The target was methionine synthase from Eubacteriales, an enzyme that makes methionine by methylating homocysteine; the chain used here may be only one domain of it. Both the structures and the binding outcomes described below were computed, not measured, so whether any of these designs binds in reality is unknown.

Target sequence: MQCFVADTVQVAARAMKMGAETLKPYLTGAGIESKGTVVIGTVAGDLHDIGKNLVRMMMESKGFEVIDLGVDVPEQKFLDVARENNAKLVCCSALLTTTMEAMARTVELIKNSDIADKVKIMVGGAPVTQRFSDSIGADCYTVDAVSAAEAAVKLVS

Starting binder sequence: GREEKIERVLEFFRNLYYKHAGGKISEEAEIDLEYWLKHLRSILEYLDDEKLDKVYEWAIENQ

The two are predicted to dock like this:
């Protein structure tokens, strides 16, 4: 793999993600029944791509089809993609205290939308707490990849 | 035991991160790294002993 002249932190993050691929063979179970589509992303103004690859890996291991929107995702995009794909779950994360308000706006937009009764909303991220999650009306708060995947199964079953 | 193997795998990835980042990282990058490692710890704890051993051996071989 050729490395462009890039931020050393980005190169480091890529190396970790590539190394973590060694986990995939140990997570896939035989006969996993499809559980539907999950949309994941990091909220607007937040450029952190941290943990999403591990959350996705665990979600896929449980039978979910995961659409990863990336970072700096506008509130409307979470909604539009979820609607277009009949998503059962939207997972949004914020890794900065200053972007938690974007998370709140994302949750509010979806909860006031035409798909509000068809989709569940999960939130997470280093500054996010159970109290904050409750205050913005999210359906679930989780703190790590395994908890997120297990909660997702419960929310859509 | 399991806990020691989990800690060694986490240390491997932490060292990999610092190696590629040039040894010293910003406070923001440290927060990101620790959050990523929190996700990884959950997965390592999820694995049974046989699978954890294989991941551990891989980490040792690639140090």
């Amino acid at each position: 793999m050729q490395c462009f002249v890039a931020d050393t932190v980005q190169v480091a993050a890529r190396a970790m993600k590539m190394g973590a691929e060694t986990l995939k063979p140990y997570l896939t179970g035989a006969g996993i029944e499809s559980k539907g589509t999950v949309v994941i992303g990091t909220v607007a103004g937040d450029l952190h791509d941290i943990g999403k690859n591990l959350v996705r890996m665990m979600m896929e291991s449980k039978g979910f089809e995961v659409i990863d929107l990336g970072v700096d995702v506008p509130e409307q995009k979470f909604l539009d993609v979820a609607r277009e794909n009949n998503a059962k779950l939207v997972c949004c994360s914020a890794l900065l205290t200053t972007t938690m308000e974007a998370m709140a706006r994302t949750v509010e937009l979806i909860k006031n939308s035409d798909i509000a009764d068809k989709v569940k909303i999960m939130v997470g991220g280093a500054p996010v707490t159970q109290r904050f999650s409750d205050s913005i009306g999210a359906d679930c708060y989780t703190v790590d990849a395994v908890s997120a995947a297990e909660a997702a199964v419960k929310l859509v079953s | 035991g399991r806990e020691e193997k989990i800690e060694r795998v986490l240390e491997f990835f932490r060292n990999l991160y610092y190696k590629h980042a040039g040894g010293k990282i910003s406070e923001e990058a440290e927060i990101d790294l620790e959050y990523w490692l929190k996700h990884l710890r959950s997965i390592l704890e999820y694995l049974d002993d046989e699978k954890l051993d294989k991941v551990y051996e891989w980490a040792i071989e690639n140090q």

The starting design was a 63-residue minibinder of three helices, modelled against a largely nonpolar face of the target. Its second helix ran through the middle of the interface. There the binder's Ile43 sat among the target's Leu23, Leu27, Leu54, Met58 and Ala145, and its Trp36 lay against Met16, Ala20, Ile50 and Leu54. Further contacts came from the binder's Tyr35, next to the target's Leu95, Gly125 and Ala126, and from its His39 and Ser42, which hydrogen-bonded to the target's backbone around Ala145 and Val146. The first helix placed Phe13, Leu16, Tyr17 and His20 along the target helix that contains Ala12, Ala15 and Gly19. The third helix met the target mainly at Tyr26. Each step below changed one or two binder residues and was compared with the reference, meaning the best design up to that point.

The first step made two changes, Ile43Val and Lys54Tyr. The pair scored far below the reference, which was kept. Ile43 had filled the nonpolar pocket on helix 2, while Lys54, on helix 3, had rested on the target's Tyr26. With both replaced, the model no longer placed the binder with confidence, so no new contacts could be read and neither change could be blamed on its own.

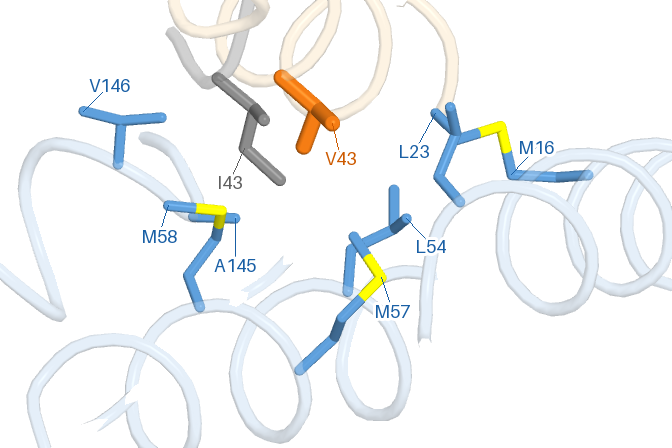
Ile43Val on the binder, with the old side chain in gray, the new one in orange and target residues including Leu23, Leu54, Met58 and Ala145 in blue. The close-ups each come from a single predicted structure, whose polar contacts are dashed; the description keeps to bonds found in a majority of the models.

The next step combined Ala29Arg and Leu40Gln, both on helix 2. This design was also predicted to bind far worse, and the reference stood. Neither original residue did much at the interface: Ala29 only grazed the target's Val9, and Leu40 touched the edges of Leu23 and Leu54. The placement again lost confidence. Putting a charged and a polar side chain beside nonpolar target residues may have contributed, but the pair cannot be separated.

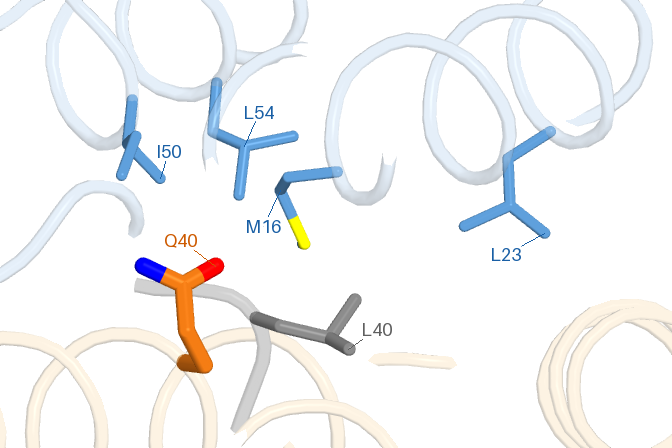
Leu40Gln on the binder, shown with the target's Met16, Leu23, Ile50 and Leu54.

Lys54Arg was then tried alone, and it scored below the reference, so lysine stayed. Both side chains are long and positively charged, and both lay against the target's Tyr26. The listed contacts were the same before and after, and they do not explain the drop.

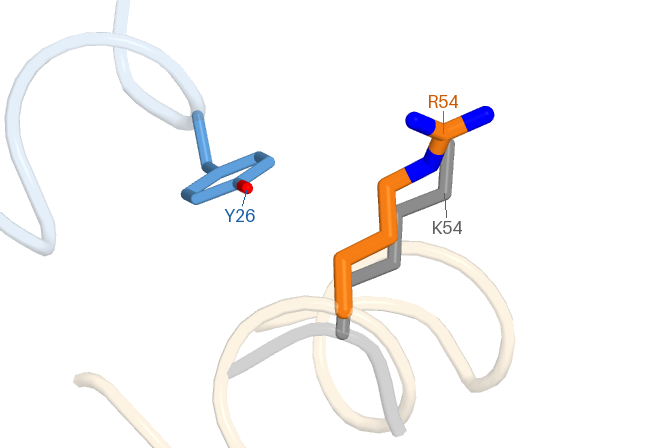
Lys54Arg on the binder, beside the target's Tyr26.

Ser42Tyr followed, and it was predicted to bind far worse than the reference, which did not change. Ser42 faces the target from helix 2, where it touched Asp144 and Val146 and hydrogen-bonded to the backbone of Ala145 and Val146. With tyrosine there, no reliable placement emerged. The likeliest reason is size, since a large ring had to fit where a very small side chain had been.

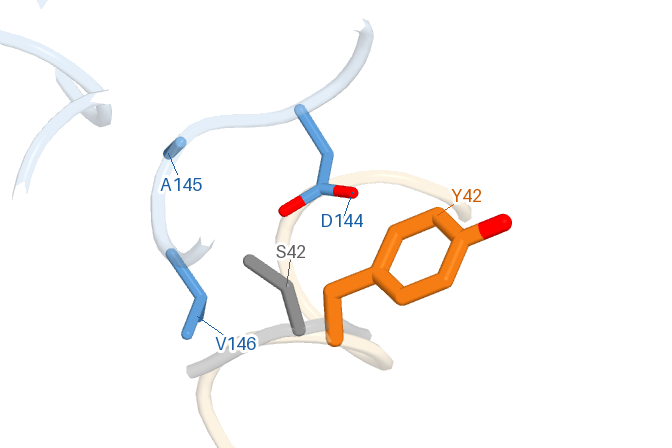
Ser42Tyr on the binder, with the target's Asp144, Ala145 and Val146.

The same position was tested again with Ser42Ile. This design scored below the reference, though not as far below as the tyrosine version, and serine was retained. Isoleucine still touched the target's Asp144 and Val146, but the hydrogen bonds to the backbone of Ala145 and Val146 were gone. Elsewhere, the binder's Tyr35 lost its contact and hydrogen bond with the target's Gly125. Isoleucine is also bulkier than serine, so size may have counted against both replacements.

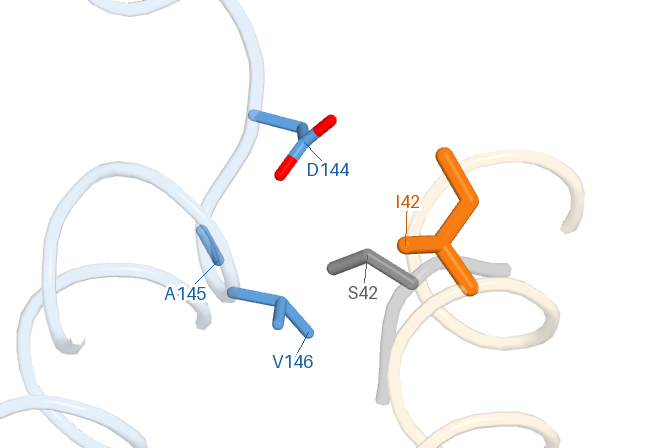
Ser42Ile on the binder, with the target's Asp144, Ala145 and Val146.

Lys54Met returned to helix 3 and was predicted to bind worse than the reference, so it was not adopted. Methionine kept the contact with the target's Tyr26 but gave up the positive charge. Charge alone cannot be the whole story, because arginine kept it and also fell short. The binder's Trp36 also lost its contact with the target's Ile50 in this model, a shift that the change at position 54 does not obviously explain.

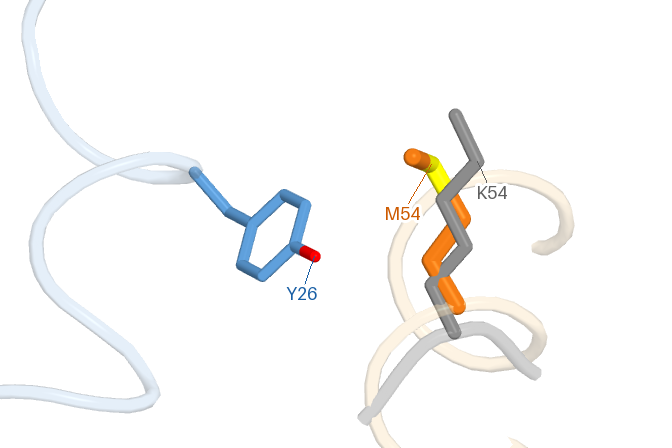
Lys54Met on the binder, beside the target's Tyr26.

His20Glu, near the end of helix 1, was predicted to bind better than the reference and became the new one. Histidine had touched the target's Val11, Ala12 and Ala15, whereas glutamate touched only Val11. Around it, the binder's Trp36 gained Ala15 and lost Leu54, while Leu40 moved onto Leu54. The gain therefore did not come from more contact at position 20. A negative charge may suit this spot, but the contacts alone do not show why.

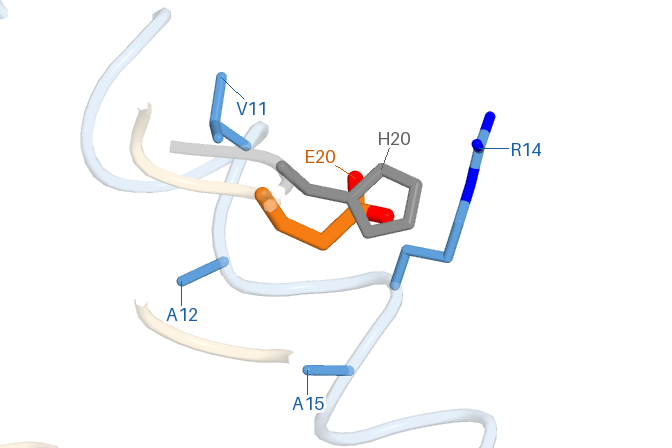
His20Glu on the binder, with the target's Val11, Ala12, Arg14 and Ala15.

With Glu20 in place, Ile43Val was tried by itself. It scored about level with the reference, and isoleucine was kept. Valine, one carbon smaller, still met the target's Leu23, Leu27 and Met58 but no longer reached Leu54 or Ala145. Keeping a nonpolar side chain in this pocket may be why so little was lost. The result also casts some suspicion on Lys54Tyr in the earlier failed pair, although the background had since changed.

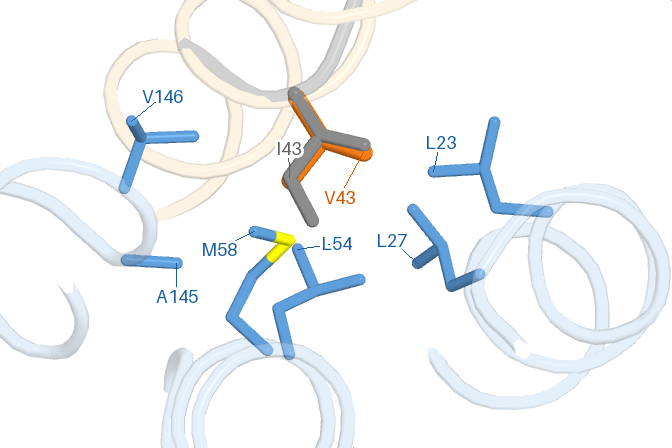
Ile43Val on the binder, with the target's Leu23, Leu27, Leu54, Met58, Ala145 and Val146.

Leu16Val, on helix 1, likewise made no real difference to the predicted binding, and the reference was unchanged. Leucine had touched the target's Ala15 and Met18; valine held on to Met18 only, while the neighboring Phe12 of the binder picked up a contact with that same methionine. One nonpolar side chain had replaced another, which may be why the effect was so small.

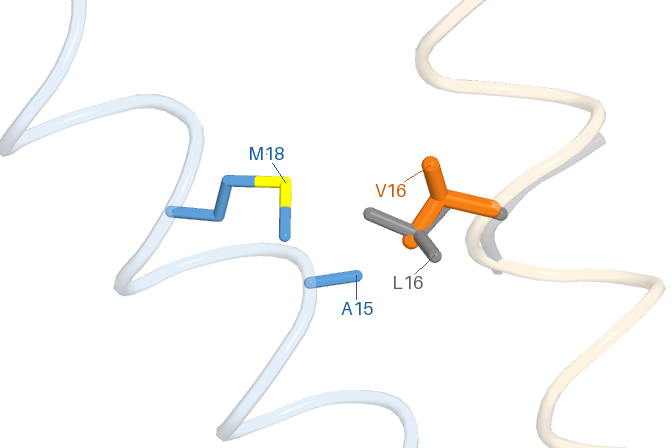
Leu16Val on the binder, with the target's Ala15 and Met18.

Glu20Met revisited the newly changed position and scored below the reference, so glutamate stayed. Methionine touched the target's Val11, as glutamate had, and added Arg14. More contact did not mean a better score here. A plausible reason is that methionine removed a negative charge close to the positively charged Arg14.

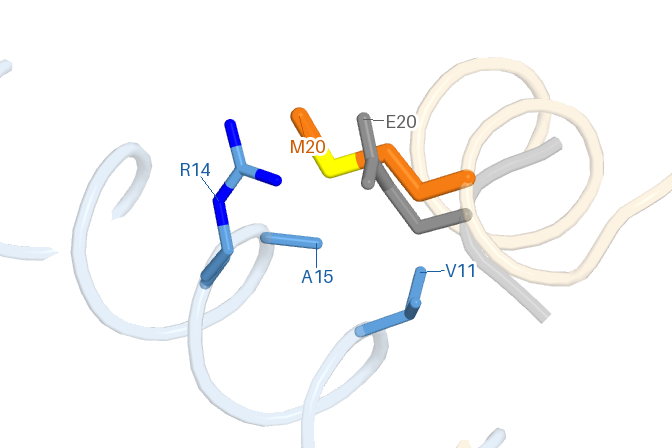
Glu20Met on the binder, with the target's Val11, Arg14 and Ala15.

Tyr35Thr, on helix 2, was predicted to bind worse than the reference and was dropped. Tyrosine had reached the target's Ile50, Leu95, Gly125 and Ala126 and hydrogen-bonded to the backbone of Gly125. Threonine kept only Ile50. It is much smaller and has no ring, which probably accounts for the lost contacts and the lower score.

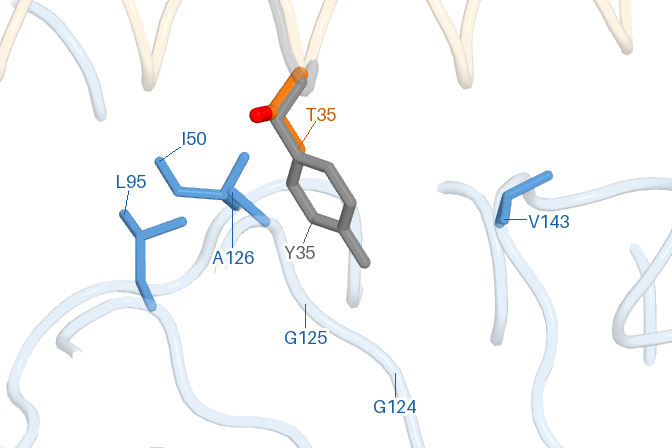
Tyr35Thr on the binder, with the target's Ile50, Leu95, Gly124, Gly125, Ala126 and Val143.

Tyr17Leu and Tyr46Glu were then made together, and the design scored far below the reference, which was kept. Tyr17, on helix 1, had sat against the target's Ala12 and Ala15. Tyr46, toward the end of helix 2, had touched Leu27, Met58 and Val146 and hydrogen-bonded to Lys62. No confident placement was found for the double change. Glutamate could in principle pair with Lys62, but it would also put a charge beside nonpolar residues; which change did the harm remains open.

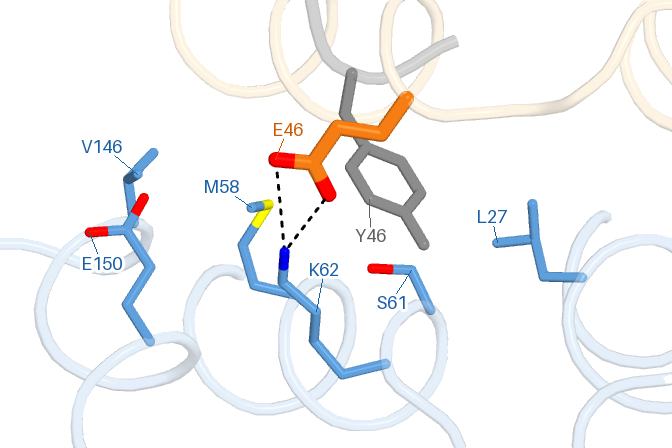
Tyr46Glu on the binder, with target residues including Leu27, Met58, Lys62 and Val146.

Another pair, Tyr35Arg with Leu40Val, was also predicted to bind far worse, and the reference held. This time the contacts could be read. Arg35 kept only the target's Ala126, losing Ile50, Leu95, Gly125 and the hydrogen bond to the Gly125 backbone. Val40 merely grazed Leu23 and Leu54, which leucine had met more fully. Losing the tyrosine ring probably hurt, as it seemed to with threonine, but the shortened residue at 40 may have added to the damage.

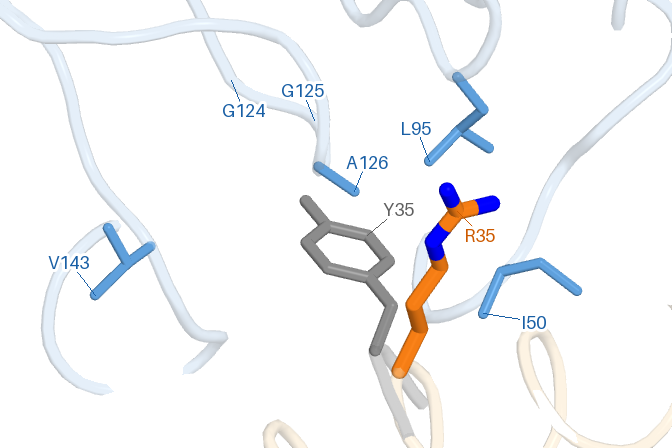
Tyr35Arg on the binder, with the target's Ile50, Leu95, Gly124, Gly125, Ala126 and Val143.

Trp36Phe, at the center of helix 2, scored above the reference and was carried forward. Tryptophan had been touching the target's Ala15 and Met16. Phenylalanine kept Met16 and added Ile50, Gly51 and Leu54, while the binder's Phe13 and Leu16 both shifted onto Met16. The smaller aromatic ring may simply fit better among these nonpolar residues.

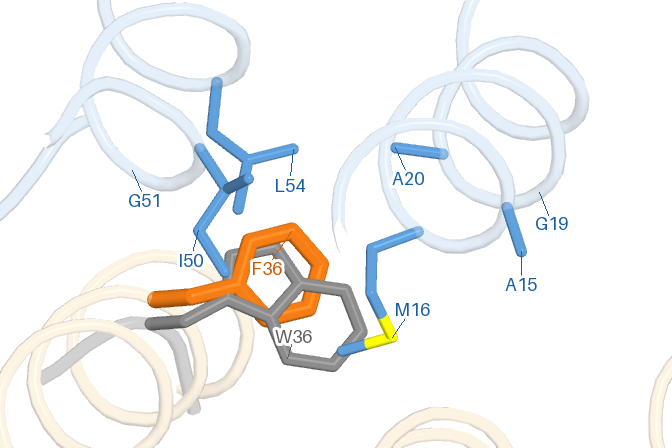
Trp36Phe on the binder, with target residues including Met16, Ile50, Gly51 and Leu54.

Asp32Glu and His39Asn, both on helix 2, were introduced together. The pair was predicted to bind better than the reference and replaced it. Glu32 kept its predecessor's contacts with the target's His48, Ile50 and Leu95 and gained a hydrogen bond to the backbone of Asp49, despite lying close to that residue's like charge. Asn39 lost Gly51 and Val55 but kept Leu54, Asp144, Ala145 and the hydrogen bond to the Ala145 backbone. The new hydrogen bond may have helped, though the two changes were never tested apart.

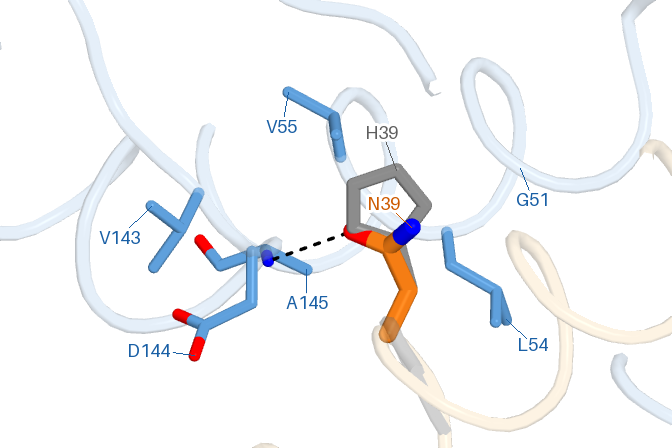
His39Asn on the binder, with target residues including Gly51, Leu54, Asp144 and Ala145.

Ile43Asp was then tried in the nonpolar pocket. It scored far below the reference, which was retained, and the binder's placement was no longer confident. Isoleucine had touched the target's Leu23, Leu27, Leu54, Met58 and Ala145. Aspartate would set a negative charge among them, the probable cause of the failure, whereas uncharged valine had been tolerated.

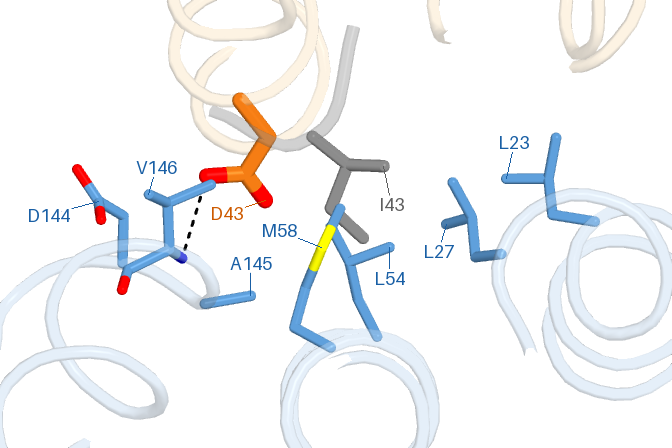
Ile43Asp on the binder, with target residues including Leu23, Leu27, Leu54, Met58 and Ala145.

The best design overall was therefore the one carrying His20Glu, Trp36Phe, Asp32Glu and His39Asn. It was predicted to bind far better than the starting design, with a confidently modelled interface.

Final binder sequence: GREEKIERVLEFFRNLYYKEAGGKISEEAEIELEYFLKNLRSILEYLDDEKLDKVYEWAIENQ

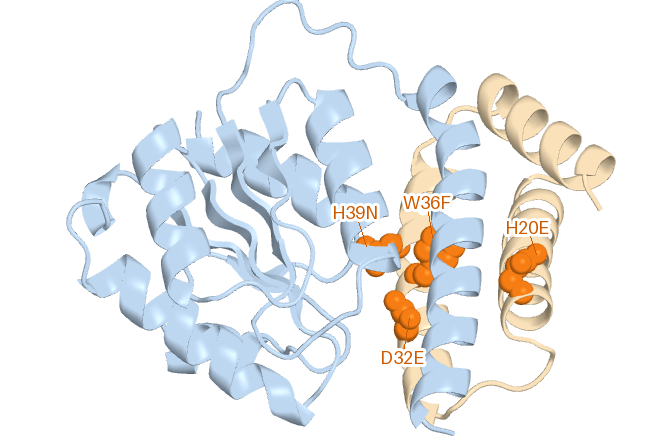
The whole final complex, with the target in pale blue, the binder in pale orange and the side chains that differ from the start as orange spheres.

Taken together, the predictions favor a binder whose second helix carries the interface. Position 43 needs a nonpolar side chain for the pocket formed by the target's Leu23, Leu27, Leu54, Met58 and Ala145; isoleucine and valine scored alike, and a charge there should be avoided. Position 36 favored phenylalanine over tryptophan beside Met16, Ile50 and Leu54. Position 35 favored tyrosine, which reaches Leu95, Gly125 and Ala126; threonine did worse, and so did arginine, though only in a pair. Position 42 called for something small and polar, since serine outscored both isoleucine and tyrosine next to Asp144 and Val146.

On the first helix, position 20 favored glutamate over histidine and methionine, while position 16 accepted either leucine or valine. On the third, lysine at 54 outscored arginine and methionine against Tyr26, for reasons the contacts leave unclear.

Other lessons are less certain. Glutamate at 32 and asparagine at 39 were favored only as a pair, and the poor results for changes at 17, 29, 40 and 46 all came from double changes. Phe13, Leu33, Val55 and Trp58 also touch the target but were never varied, so their importance is untested. The broad pattern is to match nonpolar surface with well-fitted nonpolar or aromatic side chains, to keep hydrogen bonds to the target's backbone near Ala145 and Gly125, and not to judge a change by its number of contacts alone.